Target, BIG2 domain-containing protein from Paenibacillus: MRNHGKKKITVGVEDTRTLRIPLKPGLSVLKCISGNAEVLECTHDRTTVSITGLRPGVTTVCVIIGANGRPAMQLVYAVRVVEQDEE
Starting design, a nanobody: EVQLVESGGGLVRAGGSLRLSCAASLRPSDYPSTIMGWFRQDPGKEREFVAAIFWIDGSSSYPDSVKGRFTISKDNARNAVYLQMNNLKPEDTAVYYCAVGGFELQDESDYKYWGQGTQVTVSS

Co-folded model of the target and the binder:
Amino acid sequence: MRNHGKKKITVGVEDTRTLRIPLKPGLSVLKCISGNAEVLECTHDRTTVSITGLRPGVTTVCVIIGANGRPAMQLVYAVRVVEQDEE
Amino acid sequence: EVQLVESGGGLVRAGGSLRLSCAASLRPSDYPSTIMGWFRQDPGKEREFVAAIFWIDGSSSYPDSVKGRFTISKDNARNAVYLQMNNLKPEDTAVYYCAVGGFELQDESDYKYWGQGTQVTVSS
């Protein structure tokens, strides 16, 4: 089974989009990592990742998943940040 | 299309140390989402997870059998990972393989590219 393929997400500049992360029992989100901090930033809690667009561009968000602070797997989202209302 | 070359194996007495190196021909587009790992295999046994590192942030994981003795690290400039093995024991004797890919650190079936291996022999 492929349980961690890339997924495409679009976010507007100055908008935030929150994603519920598919998690196996006992696992949680340990961190999220923006591939380009000038294009977007991310925050997380145990089960979600919030992505905020900063500047038009394309990059990734890598979501590190594990238990008790021990990383086990990752998910990768391809994110496109676009201008609002004019695009 | 990733080429992996391991080096640094050899013969060492129990209690000694070795540092394995794995040079990779990774393309820049693969680095942010790449996992690199080390596995080992004795003849007649299944391959065993030893260490892995997320390229994006350097976070790493180890099984209990080597935790505290082995350390994985990366060098972005050289496209390489290293395995520092301290306090080696005879049961650490194996062929050690570097691997790339995968989304789960310990599942060898998620690793797409493998080196040819380097022998580590630990004598009592």
């Amino acid at each position: 089974m492929r349980n961690h393929g890339k997924k495409k997400i679009t976010v507007g500049v100055e908008d935030t989009r929150t994603l519920r992360i598919p998690l196996k029992p006992g696992l949680s989100v340990l961190k999220c990592i923006s591939g380009n901090a000038e294009v977007l930033e991310c925050t997380h809690d145990r089960t979600t990742v919030s992505i905020t667009g900063l500047r038009p561009g394309v990059t990734t968000v890598c979501v590190i998943i594990g238990a008790n602070g021990r990383p086990a797997m990752q998910l990768v989202y391809a994110v496109r940040v676009v201008e609002q209302d004019e695009e | 299309e990733v080429q992996l070359v391991e080096s640094g194996g050899g013969l060492v007495r129990a209690g000694g140390s070795l540092r394995l190196s794995c040079a990779a021909s990774l393309r820049p587009s693969d680095y942010p989402s790449t996992i690199m790992g080390w596995f080992r295999q004795d003849p007649g046994k299944e391959r065993e997870f030893v260490a892995a590192i997320f390229w994006i942030d350097g976070s790493s994981s180890y099984p209990d059998s080597v935790k505290g003795r082995f350390t994985i690290s990366k060098d972005n400039a050289r496209n390489a990972v290293y395995l520092q093995m301290n306090n080696l024991k005879p049961e650490d004797t194996a062929v050690y393989y570097c691997a790339v890919g995968g989304f789960e650190l310990q599942d060898e079936s998620d690793y797409k590219y493998w080196g040819q291996g380097t022998q580590v022999t630990v004598s009592s």

Every structure and every verdict on binding below comes from computation, not from a measurement, so whether any of these designs really binds is unknown.

## Trial 1: Asp57 and Asp110

The starting design serves as the first reference. Two mutations are made together: aspartate 57 to leucine in CDR2 and aspartate 110 to phenylalanine in CDR3. The pair is computed to be unfavorable, and the reference stays. In the reference, Asp57 forms a salt bridge with the target's Lys31 and packs against its Ile33. Leu57 keeps Ile33 and adds the target's Ile64 and Pro71, but it has no charge to offer the lysine. Phe110 gains contact with the target's Arg2 and His4, where Asp110 has no lasting contact. The whole pose also shifts, and the binder's Leu105 loses its packing on Pro71. Losing the salt bridge may cost more than the added greasy contact returns, though the two mutations cannot be separated.

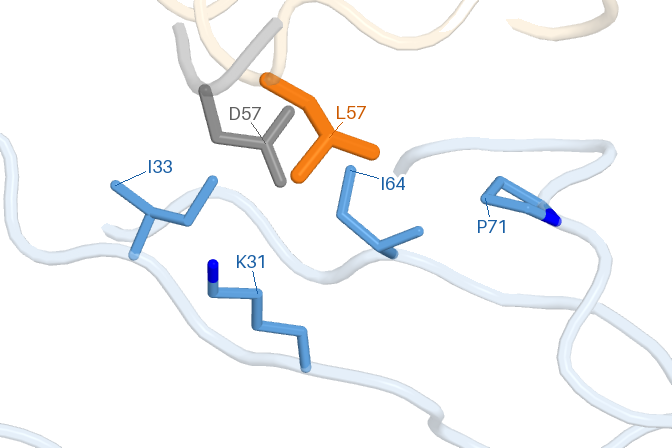
Aspartate 57 to leucine, with the old side chain in gray, the new one in orange and the target's Lys31, Ile33, Ile64 and Pro71 in blue. Only one of the repeated predictions is pictured each time, with dashes for its possible hydrogen bonds; only those that persist from model to model count as bonds in the text.

## Trial 2: Phe103 and Leu105

Phenylalanine 103 to isoleucine and leucine 105 to phenylalanine, both in CDR3, are computed to be highly unfavorable as a pair. The reference is unchanged. There, Phe103 pairs backbone to backbone with the target's Gln74, while Leu105 does the same with Ala72 and also packs its side chain on Pro71 and Ala72. The variant's predicted pose is too uncertain for its new contacts to be read. One possible reason is size: phenylalanine is bulkier than leucine and may not fit where Leu105 sits. The trial does not show which mutation matters more.

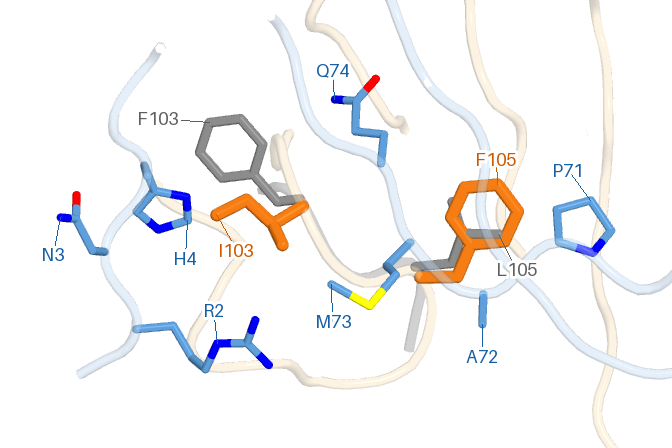
Phenylalanine 103 to isoleucine and leucine 105 to phenylalanine, shown near the target's Pro71, Ala72, Met73 and Gln74.

## Trial 3: Phe54 and Ile56

In CDR2, phenylalanine 54 becomes methionine and isoleucine 56 becomes tryptophan. This combination is computed to be very unfavorable, so the reference carries on as before. Phe54 is the broadest contact in that loop, lying against the target's Ile64, Pro71, Met73 and Gln74, and Ile56 packs on Ile33. No dependable placement emerges for the variant, so what Met54 and Trp56 would touch is unknown. Both replacements are hydrophobic, which means that loss of greasy character is not the issue. Tryptophan's extra bulk, or the loss of the aromatic ring at 54, may be.

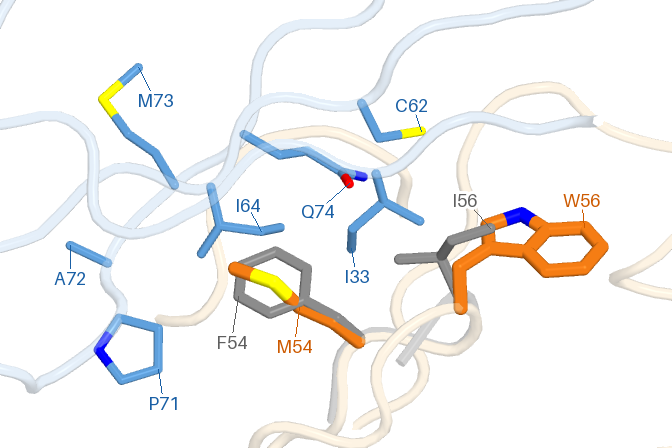
Phenylalanine 54 to methionine and isoleucine 56 to tryptophan, laid onto the earlier design's pose beside the target's Ile33, Ile64, Pro71 and Met73.

## Trial 4: Phe54 and Asp57

Two asparagines enter CDR2 here, phenylalanine 54 to asparagine and aspartate 57 to asparagine. Together they are computed to be strongly unfavorable; the reference holds. In it, Phe54 covers the target's Ile64, Pro71, Met73 and Gln74, and Asp57 bridges to Lys31 while resting on Ile33. The model of the variant is not trustworthy enough to list contacts. Asparagine is small and polar where a large ring meets mostly hydrophobic residues, and at 57 it lacks the negative charge that pairs with lysine. Either loss could contribute, and the trial does not divide the blame.

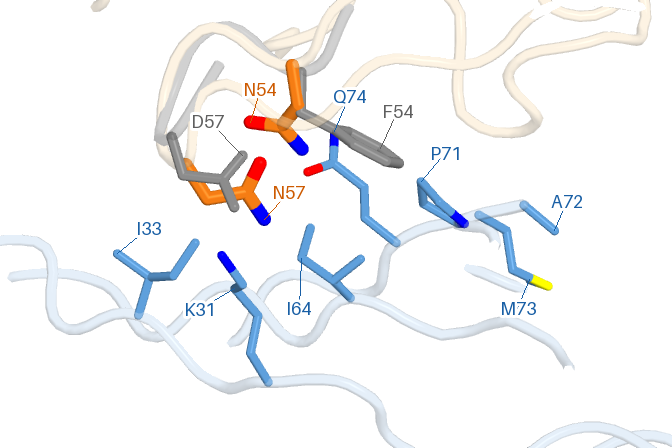
Phenylalanine 54 and aspartate 57 both to asparagine, laid onto the earlier design's pose beside the target's Lys31, Ile33, Ile64 and Pro71.

## Trial 5: Tyr31

Tyrosine 31 to arginine, a single mutation in CDR1, is computed to be neither favorable nor unfavorable: the prediction hardly moves, and the reference is kept. Neither side chain makes a lasting contact with the target. That absence is probably why a change from an aromatic residue to a charged one matters so little here.

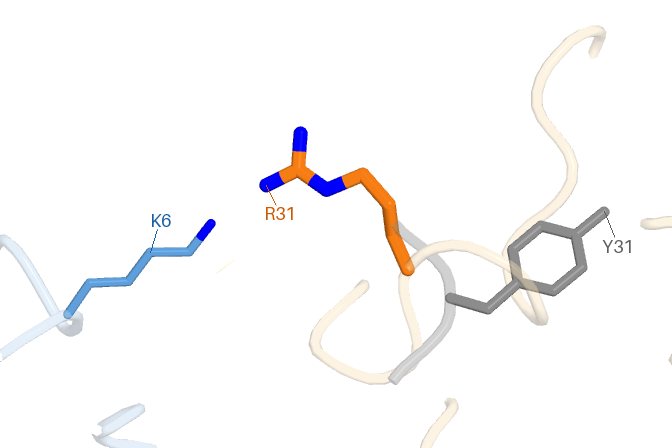
Tyrosine 31 to arginine, with the target's Lys6.

## Trial 6: Asp110

Aspartate 110 to arginine, this time alone in CDR3, is computed to be unfavorable. The reference does not change. The contacts do not explain the result, since neither Asp110 nor Arg110 holds a steady position against the target. The mutation does swap a negative charge for a positive one, and the target's first residues are rich in positive charge, so a longer-range repulsion is conceivable.

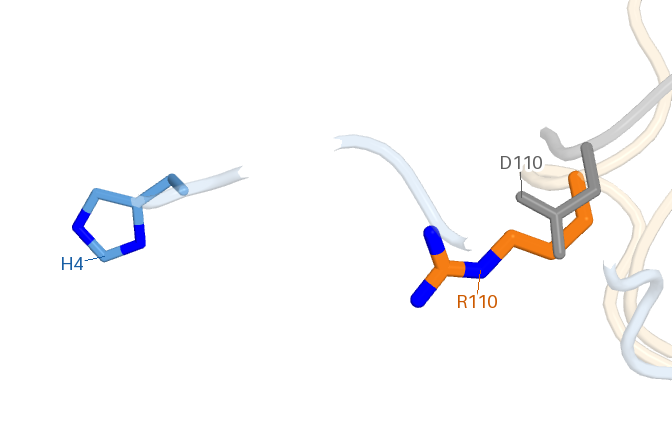
Aspartate 110 to arginine, with the target's His4.

## Trial 7: Ser33 and Asp110

Serine 33 to lysine in CDR1 and aspartate 110 to serine in CDR3 are computed to be about neutral as a pair, and the reference remains in place. Ser33 gives the target's Gln74 a hydrogen bond through its backbone, and Lys33 preserves it. The longer side chain also packs on the target's Val76, but it brings a positive charge close to the target's Lys6. Gain and repulsion may roughly cancel. Position 110 has no settled contact before or after.

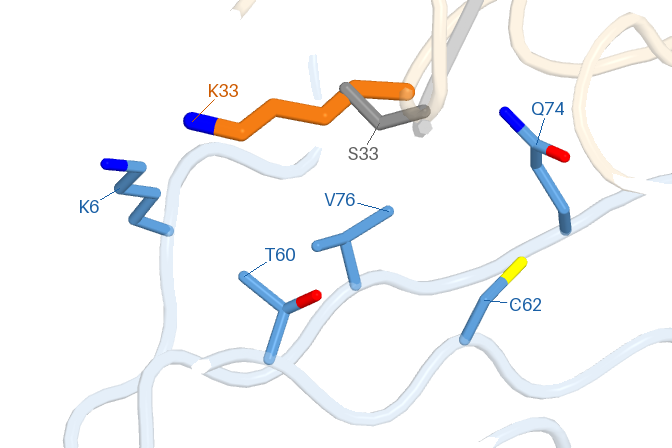
Serine 33 to lysine, among the target's Lys6, Thr60, Gln74 and Val76.

## Trial 8: Phe54 and Phe103

Phenylalanine 54 to lysine in CDR2 comes with phenylalanine 103 to leucine in CDR3. The result is computed to be highly unfavorable, and the reference is retained. Phe54 starts out packed on the target's Ile64, Pro71, Met73 and Gln74; Phe103 holds Gln74 through a backbone pairing. The variant cannot be placed with confidence, so its contacts stay unknown. A charged lysine is a poor match for the largely hydrophobic patch under Phe54, which is a likely part of the problem, but the share due to Leu103 is not isolated.

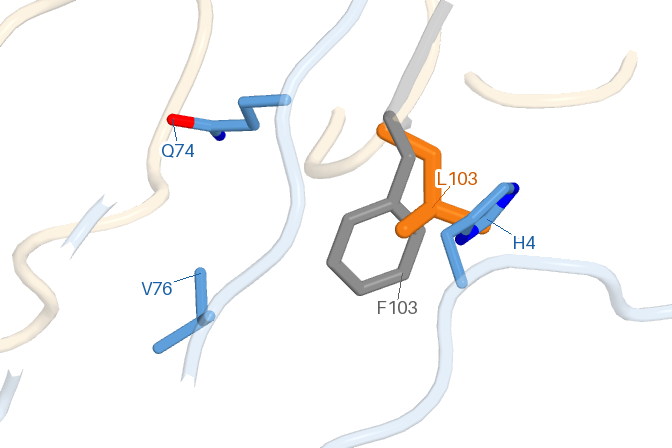
Phenylalanine 103 to leucine, laid onto the earlier design's pose near the target's His4, Gln74 and Val76.

## Trial 9: Gly102 and Phe103

Glycine 102 to serine and phenylalanine 103 to threonine sit side by side in CDR3. The pair is computed to be favorable, and this design becomes the new reference. Gly102 only grazes the target's Gln74, whereas Ser102 forms a hydrogen bond to it through the backbone. Thr103 keeps the backbone pairing with Gln74 that Phe103 had. Since that pairing does not depend on the side chain, the aromatic ring may be dispensable at 103. Which of the two mutations helps more is unresolved.

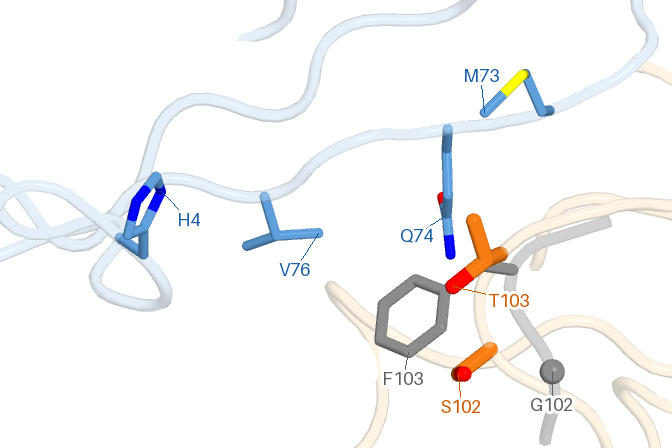
Glycine 102 to serine and phenylalanine 103 to threonine, beside the target's His4, Met73, Gln74 and Val76.

## Trial 10: Ser33 and Gln106

Serine 33 to histidine in CDR1 and glutamine 106 to glutamate in CDR3 are added to the new reference. Jointly they are computed to be favorable, and the reference moves forward to include both. His33 keeps the backbone hydrogen bond to the target's Gln74 and now packs on Thr60 and Val76, which the small serine does not reach. Glu106, like Gln106, shows no steady contact in this model. The binder's Lys67 also no longer sits close to the target's Arg70, a pairing of like charges. The larger, aromatic side chain at 33 is a plausible source of the gain, although Glu106 cannot be ruled out.

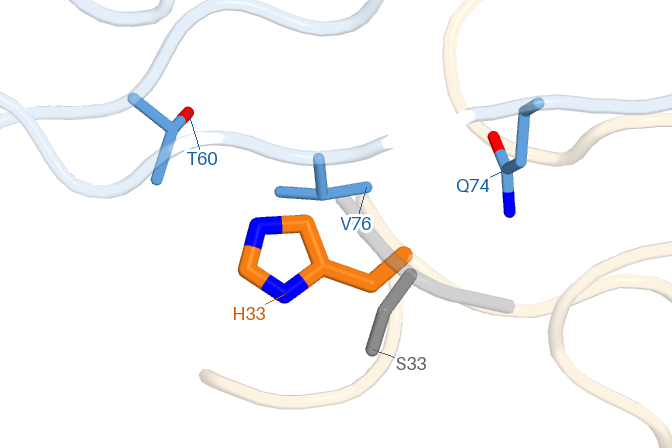
Serine 33 to histidine, with the target's Thr60, Gln74 and Val76.

## Trial 11: Ser59 and Ser61

Serine 59 to aspartate and serine 61 to threonine, both in CDR2, are computed to be unfavorable together, and the reference stands. On paper the contacts improve. Ser59 and Ser61 make only light contact with the target's Pro71 and Arg70, while Asp59 forms a salt bridge with Lys31 and packs on Pro71, and Thr61 hydrogen-bonds to Arg70. These gains do not explain the verdict. Asp57 already pairs with Lys31 in the starting design, so a second acid nearby may add repulsion rather than grip.

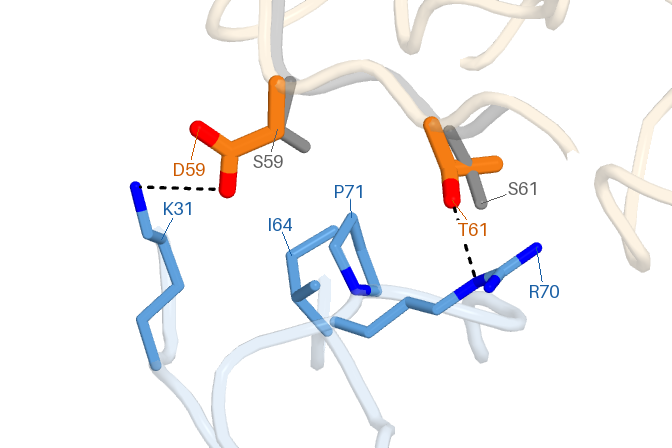
Serine 59 to aspartate and serine 61 to threonine, with the target's Lys31, Ile64, Arg70 and Pro71.

## Trial 12: Ile35

Isoleucine 35 to alanine in CDR1 is computed to be favorable on its own, and it joins the reference. Ile35 has only a marginal contact with the target's Gln74 in the current reference, and Ala35 has none that lasts. Elsewhere, the binder's Phe54 extends its packing to the target's Ala72, and Ser59 now packs on Pro71. A smaller residue at 35 may let its neighbors settle closer to the target.

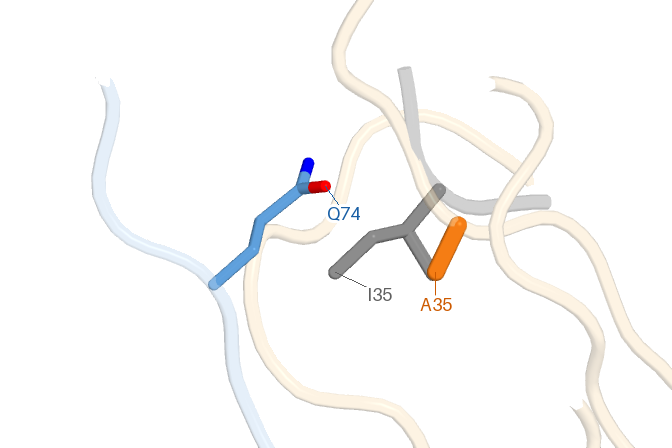
Isoleucine 35 to alanine, with the target's Gln74.

## Trial 13: Leu105

Leucine 105 to tyrosine, alone in CDR3, is computed to be very unfavorable, leaving the reference as it is. Leu105 packs on the target's Pro71 and Ala72 and pairs with Ala72 backbone to backbone. With tyrosine there, the predicted complex is no longer reliable, and no new contacts can be claimed. Tyrosine is larger and more polar than leucine, and the space at this position may allow neither.

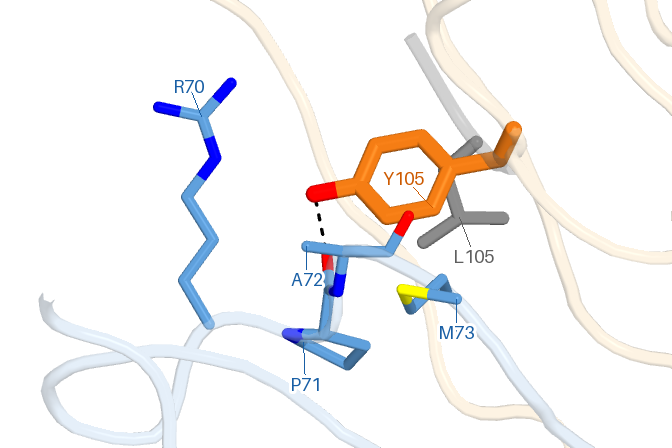
Leucine 105 to tyrosine, beside the target's Arg70, Pro71, Ala72 and Met73.

## Trial 14: Ser60 and Asp110

Serine 60 to alanine in CDR2 and aspartate 110 to serine in CDR3 are computed to be close to neutral, and the reference is not replaced. Residue 60 brushes the target's Pro71 equally lightly as serine or alanine, and residue 110 has no stable contact in either form. With so little touching the target, a small effect is unsurprising.

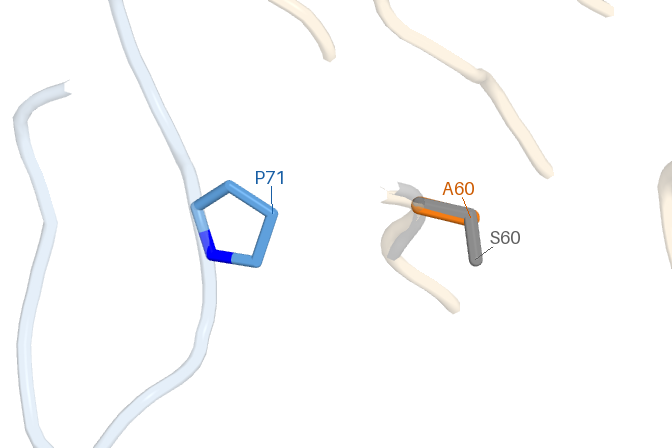
Serine 60 to alanine, with the target's Pro71.

## Trial 15: Phe54 and Asp57

Phenylalanine 54 to asparagine returns, now with aspartate 57 to tyrosine. In the current reference, too, the CDR2 pair is computed to be strongly unfavorable, and that reference persists. Phe54 packs on five target residues, Ile64, Pro71, Ala72, Met73 and Gln74, and Asp57 bridges to Lys31 and packs on Ile33. The variant's own contacts cannot be read from so uncertain a model. Asparagine cannot replace the broad hydrophobic surface of phenylalanine, and tyrosine carries no negative charge for Lys31; again, the two effects are entangled.

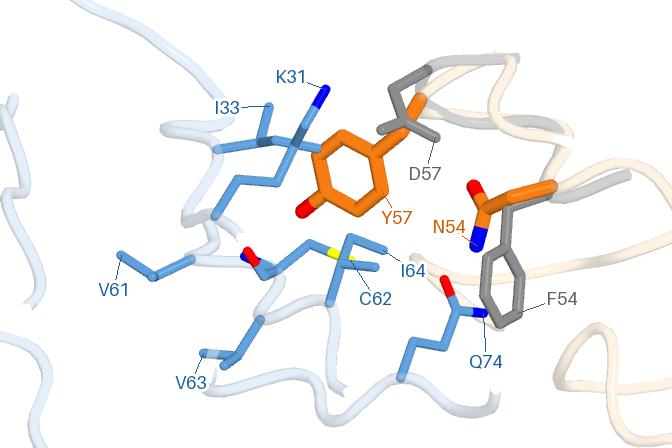
Phenylalanine 54 to asparagine and aspartate 57 to tyrosine, laid onto the earlier design's pose near the target's Lys31, Ile33, Ile64 and Gln74.

## Trial 16: Ser59

Serine 59 to aspartate is tested without a partner and is computed to be highly unfavorable. The reference stays put. Ser59 packs on the target's Pro71; Asp59 does so too and adds a salt bridge with Lys31. The visible contacts therefore fail to account for the result. Crowding a second negative charge beside Asp57 remains a possible reason.

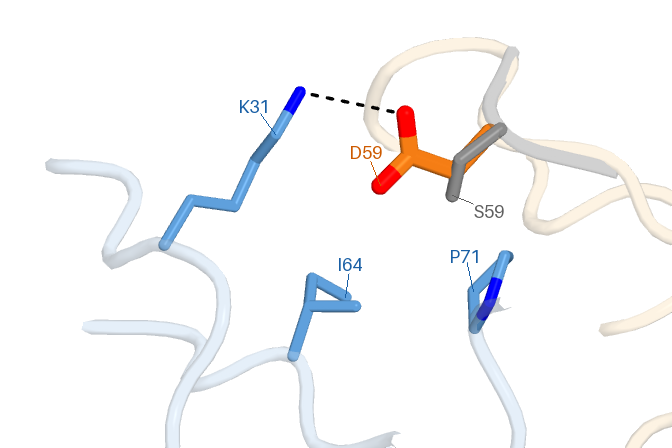
Serine 59 to aspartate, with the target's Lys31, Ile64 and Pro71.

## The final design

The best design overall is the one set in trial 12. It carries serine 33 to histidine, isoleucine 35 to alanine, glycine 102 to serine, phenylalanine 103 to threonine and glutamine 106 to glutamate, and it is computed to be far more favorable than the starting design. In its final model, Glu106 forms a salt bridge with the target's Arg70.

Final design: EVQLVESGGGLVRAGGSLRLSCAASLRPSDYPHTAMGWFRQDPGKEREFVAAIFWIDGSSSYPDSVKGRFTISKDNARNAVYLQMNNLKPEDTAVYYCAVGSTELEDESDYKYWGQGTQVTVSS

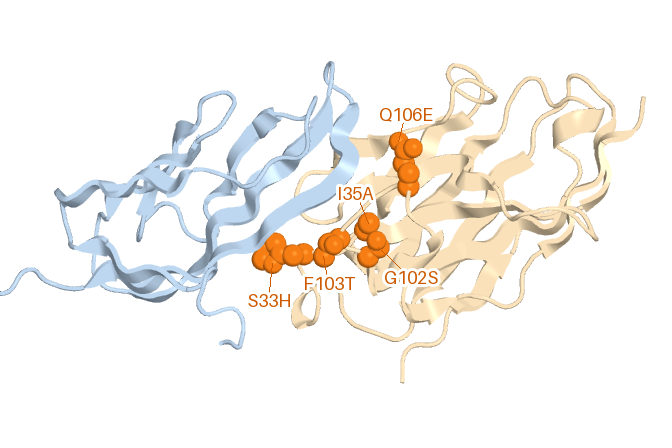
The whole final complex, with the target in pale blue, the binder in pale orange and the side chains that differ from the start as orange spheres.

## What this target wants from a binder

The predictions favor a hydrophobic center flanked by well-placed charge. Position 54 appears to need a large aromatic side chain over Ile64, Pro71, Ala72 and Met73: methionine, asparagine and lysine all accompany large predicted losses, though always with a second mutation. Position 105 favors leucine; tyrosine alone fails badly in the prediction, and phenylalanine does so in a pair. Ile56 packs on Ile33, and its one replacement, tryptophan, is tested only alongside a change at 54.

Charge matters by position. An acid at 57 suits Lys31, and every variant without it is predicted to be worse, again never in isolation. A further acid at 59 is best avoided, despite the salt bridge it forms. Glutamate at 106 can reach Arg70. At 110, serine is tolerated but arginine is not.

Along Gln74, the backbone does much of the work. Threonine at 103, with serine at 102, keeps that link without an aromatic ring. Histidine at 33 adds packing on Thr60 and Val76, where lysine brings no predicted gain, and a small alanine at 35 is preferred to isoleucine.